# Substitutions in a minibinder against a purine-binding chemotaxis protein

The binder covers a patch of strands and a short helical segment on the purine-binding chemotaxis protein of Methanomethylovorans. Valine, isoleucine and methionine give this surface a hydrophobic character, with polar and charged residues alongside. All structures and binding outcomes here come from computer predictions of the complex, not from measurements.

Target sequence: MNALMQKNQNTQHADSDLLQLVIFQLGDEEFGVDIMAVQEIIKMPAITAIPQVPEYVTGVINLRGRIIVVIDLGKKFNILSSEKNEEYKVIVVELGDQVIGMMVDSVSEVLRIPGTSVDPAPDIIASAVSSNYIQGVGKLDDRLLILLDLRNVLSEHETKELYQYV

Starting binder, 83 residues: SVEDKIEEMKELMRKTFNVLVFIYDDQKNTDEEKLREEIDDELFEIFEEYYEKLKNAISYEELKKEYDEAMEELKKKLDEFLQ

This is the structural model for those sequences.
Amino acid sequence: MNALMQKNQNTQHADSDLLQLVIFQLGDEEFGVDIMAVQEIIKMPAITAIPQVPEYVTGVINLRGRIIVVIDLGKKFNILSSEKNEEYKVIVVELGDQVIGMMVDSVSEVLRIPGTSVDPAPDIIASAVSSNYIQGVGKLDDRLLILLDLRNVLSEHETKELYQYV
Amino acid sequence: SVEDKIEEMKELMRKTFNVLVFIYDDQKNTDEEKLREEIDDELFEIFEEYYEKLKNAISYEELKKEYDEAMEELKKKLDEFLQ
């Protein structure tokens, strides 16, 4: 029984409960993130680098007067990308009290999938990518989606450390 | 409460609309600026029509029905513009 969907089932949204996902790519892999966590998506902006940060931190952007840390999800997940820098997109997401930008290869669609189509990540996926990042895998007719758990992409400790540089 | 669910669904529709417009604009590049404005106007009208229906819903079942219909109409219109 999938823990993500048990929470939704307990709110009277039975088998017809739908997950609303923004689908993006890192390398050859498809990922999904809960659209309710997404504030906006922007084309690759000018990034201001920060000295002495982890390799997965690209830098900061100024979004309408707000300074937002941008992370390179491909580097965070150790996924190689062949996409050109100018083709990247930044997904601006909420993490608790903080907002971060996630740099991704592309954003392709919004999908509504039944919660019942989400399974726990298979052991081989959990071994290759830390299971902390993955909420589960979504099954579609001809493909699998890796569903992100945004709360675990950056720990509360990591988030506080990043915003010390801002 | 039903009012809390209505606000949640309104926000979901707004986010979905904005993301779909971004994806469409990104895929079509920027050479269709007038067409993009026309797409925005039609999508805004769809949003306003279904927002009023969502606001007037009196049960969770009715609210879900109106939301599902709105998302299908929104997707249908965006698919027409991608042709």

At the start, the binder touches the target mainly through helix 1, with some help from helix 3. Each mutant is made from the best design so far and compared with it.

## K10L and I23L

Q: What happens when Lys10 and Ile23, both in binder helix 1, become leucine?

A: The mutant is a better predicted binder, and both substitutions are kept. Position 10 has no stable target contact in either form, while Leu23 rests against target Val107, Ser108 and Glu109, as isoleucine does. Leucine's different branching may suit this strand, but neither substitution can be credited alone.

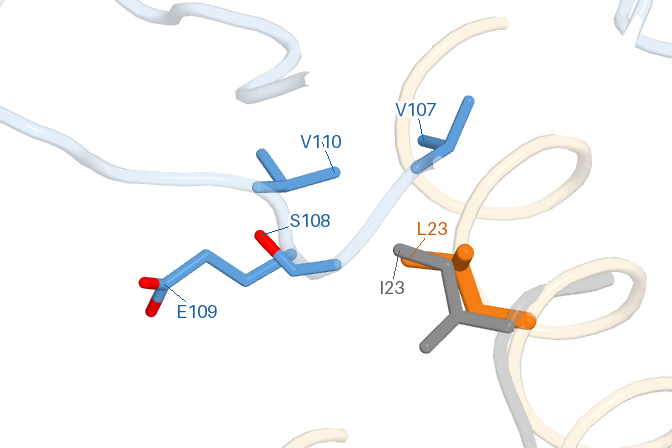
I23L beside target Val107, Ser108, Glu109 and Val110, with the old side chain gray, the new one orange and target residues blue. Only one of the repeated predictions is pictured each time, with dashes for its possible hydrogen bonds; the text goes by what most predictions agree on, which may be fewer bonds.

## D41N

Q: Does it matter if Asp41 in binder helix 2 becomes a neutral asparagine?

A: The calculation favors the change, so D41N is carried forward. Neither side chain steadily touches the target, and the contacts do not explain the gain.

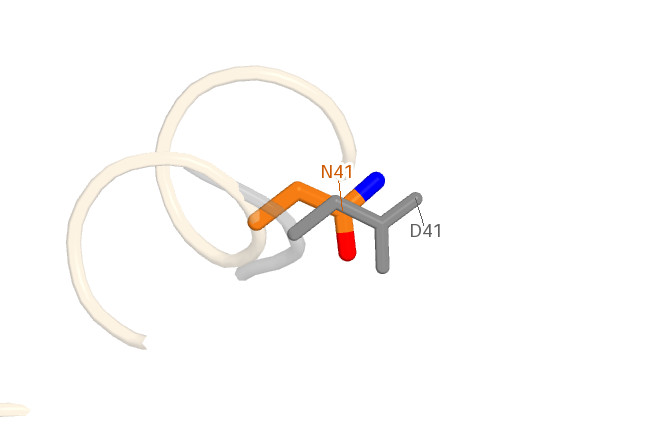
D41N, with no target residue close enough to draw.

## K65E

Q: How does reversing the charge of Lys65 in binder helix 3 turn out?

A: It gives a poorer predicted binder, and Lys65 stays. Neither residue engages the target, but elsewhere binder Asp26 stops resting against target Lys89, so the effect may be indirect.

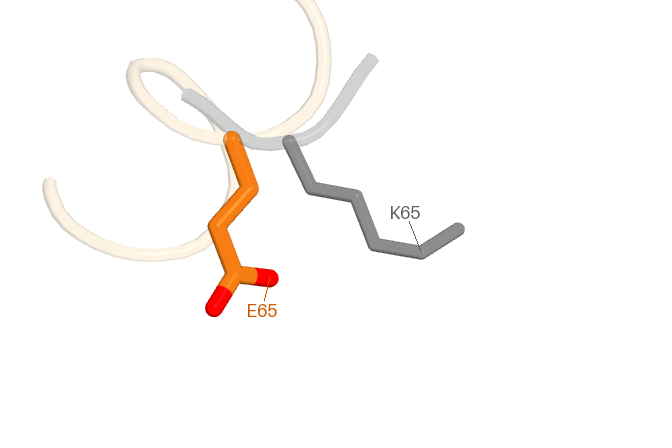
K65E, with no target residue in range.

## S1G

Q: What if Ser1, in the loop that starts the binder, becomes a flexible glycine?

A: Predicted binding is about the same, and Ser1 remains. This fits a chain end that forms no lasting contact with the target either way.

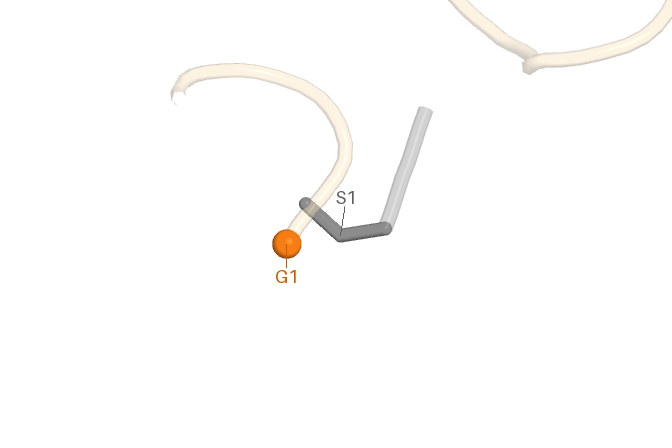
S1G, with no target residue near enough to show.

## A57E

Q: What follows from replacing Ala57, in a binder loop, with a larger, negative glutamate?

A: This mutant is a far better predicted binder and becomes the best design so far. Position 57 makes no steady contact before or after, but the binder shifts on the target. Binder Asp25 and Glu45 gain salt bridges to target Lys43 and Arg112 respectively, and binder Glu49 settles against target Leu18.

Meanwhile, binder Tyr67 loses its packing and hydrogen bond with target Gln20, and binder Asp68 gives up its bridge to target Arg112. The gain plausibly comes from this new seating, which engages helix 2 at the expense of helix 3.

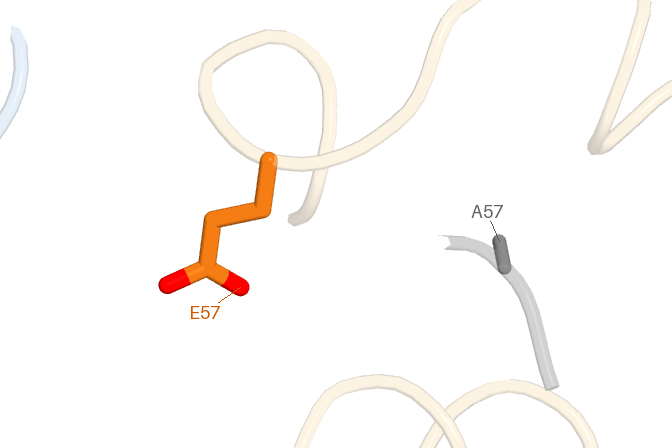
A57E, with the old binder laid onto the new pose and no target residue close enough to draw.

## Q27H and K53N

Q: How does the binder fare with histidine for Gln27 in helix 1 and asparagine for Lys53 in helix 2?

A: The calculation sees little difference, and neither is kept. Gln27 hydrogen-bonds to the backbone of target Ser108, whereas His27 leans on that residue and bonds to the backbone of target Val107. Asn53 grazes target Asp17, where lysine has no steady partner, and binder Thr16 loses its hydrogen bond to target Gln20. These changes may offset each other.

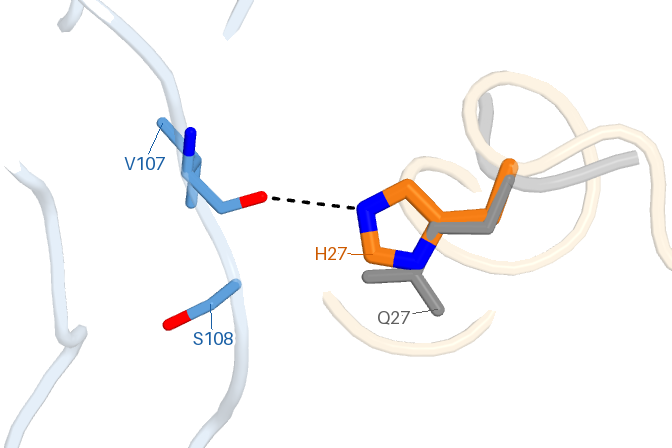
Q27H beside target Val107 and Ser108.

## D26P

Q: What does proline do in place of Asp26 in binder helix 1?

A: It is disfavored by the calculation, so Asp26 stays. Although near the like-charged target Glu87, the aspartate lies against target Lys43 and Lys89 and forms a salt bridge with the latter. Proline keeps none of this. Binder Asp25 also loses its bridge to target Lys43, and binder Gln27 its bond to target Ser108, perhaps because proline disturbs the helix.

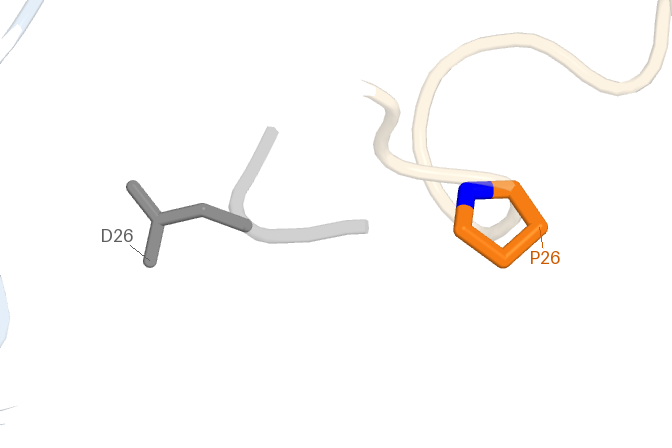
D26P, with the old binder overlaid on the new pose and no target residue in range.

## K53H

Q: What if Lys53 in binder helix 2 becomes histidine?

A: The mutant is a comparable predicted binder and is not adopted. Unlike lysine, His53 hydrogen-bonds to target Asp17. Competition from water may leave such a bond worth little.

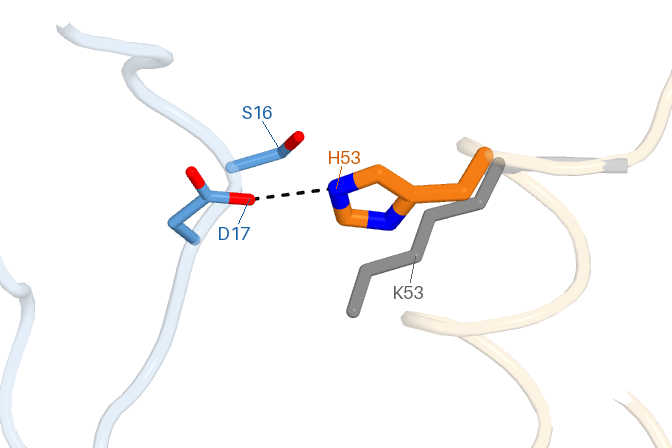
K53H near target Ser16 and Asp17.

## E42V

Q: How does a hydrophobic valine compare with Glu42 in binder helix 2?

A: They come out about level in the calculation, and Glu42 remains. Glutamate only brushes target Gln20 and Arg112, and valine brushes just Arg112. Target Gln20 trades a hydrogen bond with binder Thr16 for one with binder Glu49, possibly an even exchange.

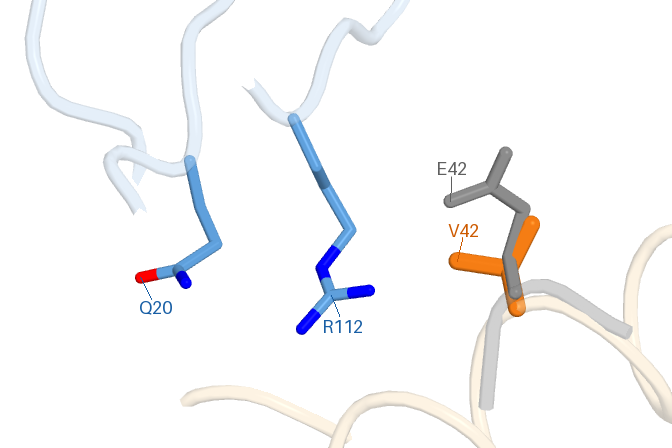
E42V near target Gln20 and Arg112.

## N56D

Q: What is the effect of turning Asn56, in a binder loop, into aspartate?

A: Predicted binding hardly changes, and Asn56 stays. Neither residue holds a target contact. Since this position adjoins binder Glu57, extra negative charge in the loop does not appear to be a general recipe.

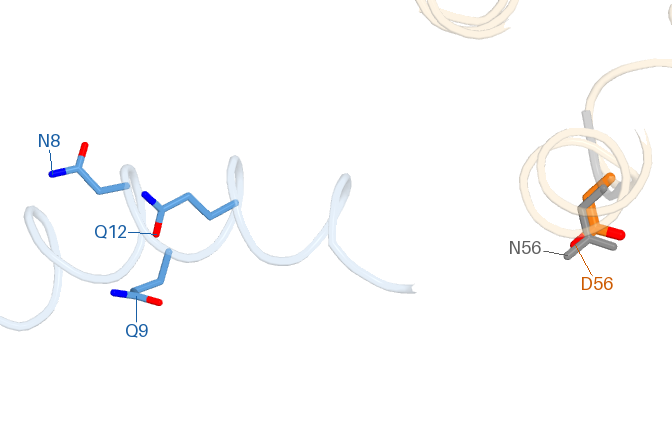
N56D with target Asn8, Gln9 and Gln12.

## F22V

Q: What happens when valine replaces Phe22 in binder helix 1?

A: The result is a poorer predicted binder, so Phe22 is retained. Its ring lies across target Ile41, Ile42, Lys43 and Lys89, while valine reaches only Ile41 and Lys89. Binder Val19, Asp26 and Gln27 also lose contacts with target Val22, Lys43 and Ser108 respectively, though binder Lys15 gains a hydrogen bond to the backbone of target Met36. Valine is probably too small to cover this patch of isoleucines and long lysine side chains.

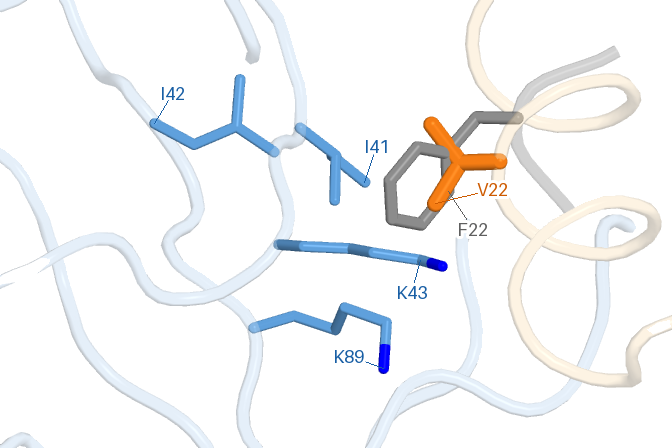
F22V against target Ile41, Ile42, Lys43 and Lys89.

## L12G and K15A

Q: What if Leu12 becomes glycine and Lys15 becomes alanine, both in binder helix 1?

A: The calculation disfavors the pair, and both are dropped. Leu12 nestles against target Gln20 and Met36, whereas glycine merely skims Met36. Lys15 runs along target Ile35 and Met36 and hydrogen-bonds to the backbone of target Val38, while alanine scarcely reaches Ile35 and Val38. Binder Glu11 also loses touch with target Met36. Lost packing is a likely cause, but the two effects cannot be separated.

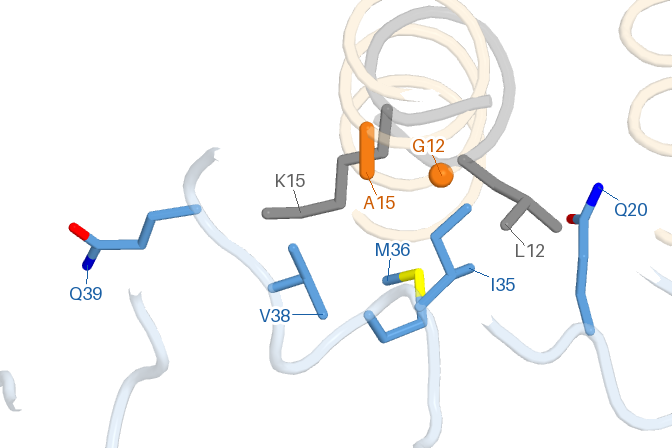
L12G and K15A with target Gln20, Ile35, Met36, Val38 and Gln39.

## Q27K and E66K

Q: How do lysines fare in place of binder Gln27 in helix 1 and Glu66 in helix 3?

A: The mutant is a similar predicted binder, and neither substitution is carried forward. Lys27 preserves the hydrogen bond to the backbone of target Ser108, which suggests that different donors can serve here. Position 66 has no stable target contact in either form.

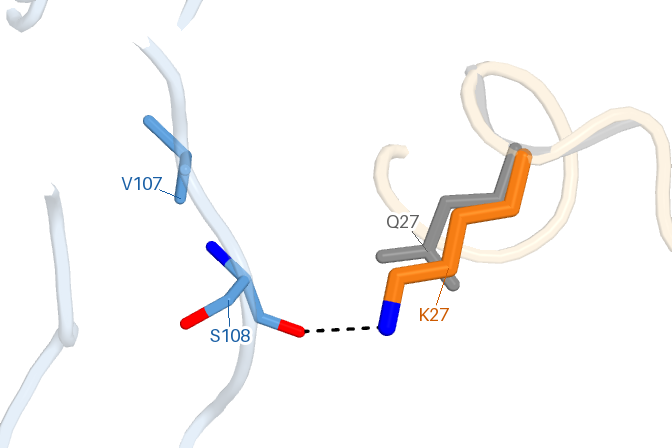
Q27K beside target Val107 and Ser108.

## D25S

Q: What comes of exchanging Asp25 in binder helix 1 for a small, polar serine?

A: The mutant is a far poorer predicted binder, and Asp25 stays. Serine offers no contact in place of the salt bridge to target Lys43, and the binder shifts. Its Glu45 loses the bridge to target Arg112, its Glu49 leaves target Leu18, and its Asp26 no longer rests against target Lys89.

New contacts form from binder Thr16, Asp26 and Lys64 to target Ile35, Lys43 and Leu18 respectively, but apparently do not compensate. Asp25 may help hold the favored seating.

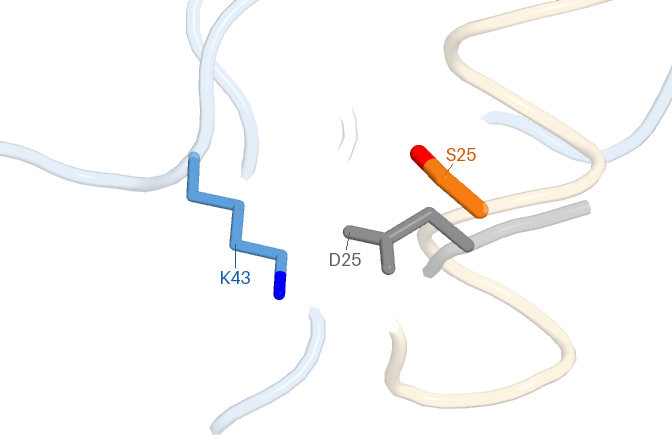
D25S beside target Lys43.

## D26Y

Q: What does an aromatic tyrosine do in place of Asp26 in binder helix 1?

A: It is strongly disfavored by the calculation and is not kept. Tyrosine touches and hydrogen-bonds to target Lys89, but lacks aspartate's salt bridge there and its contact with target Lys43. Binder Thr16, Val19 and Leu20 lose contacts with target Gln20, Val22 and Val110 respectively, although binder Glu45 gains packing with target Arg112 and binder Glu49 a hydrogen bond to target Gln20. Proline and tyrosine both remove the negative charge, which suggests that it matters here.

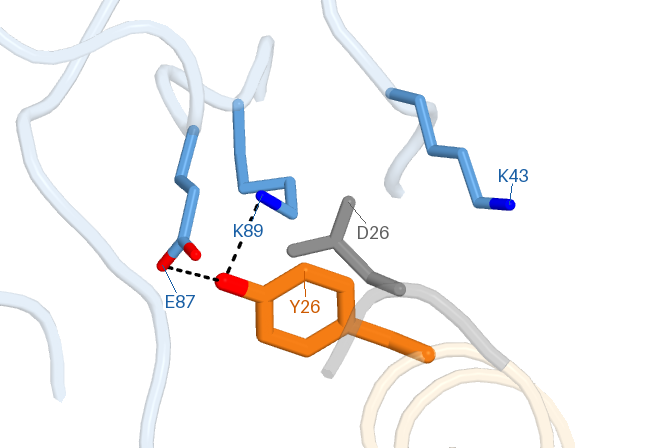
D26Y with target Lys43, Glu87 and Lys89.

## What this target wants from a binder

The best design overall carries K10L, I23L, D41N and A57E, and is a far better predicted binder than the start, with a confidently modelled interface.

Final sequence: SVEDKIEEMLELMRKTFNVLVFLYDDQKNTDEEKLREEIDNELFEIFEEYYEKLKNEISYEELKKEYDEAMEELKKKLDEFLQ

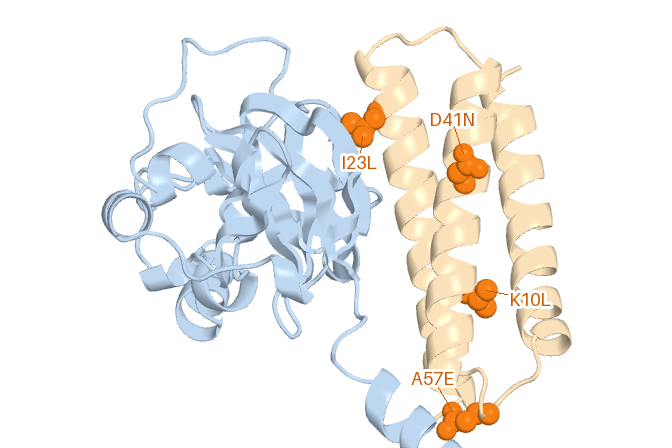
The final complex, with the target pale blue, the binder pale orange and the side chains of K10L, I23L, D41N and A57E as orange spheres.

The predictions favor an interface carried by binder helix 1. Hydrophobic Leu12, Val19, Leu20 and Leu23, a large ring at position 22 and the long Lys15 cover the target around Ile35, Met36, Ile41 and Val110. At binder position 27, several side chains able to hydrogen-bond to the target backbone appear acceptable.

Around this core, the predictions favor acidic binder residues facing basic target residues: Asp25 with Lys43, Asp26 with Lys89 and Glu45 with Arg112. They also favor binder Asn41 and Glu57, which make no steady target contact.

They disfavor shrinking binder Phe22, trimming Leu12 and Lys15 together, replacing Asp25 or Asp26 with the uncharged residues tried, and reversing the charge of Lys65. An extra peripheral hydrogen bond, on its own, brings little predicted benefit.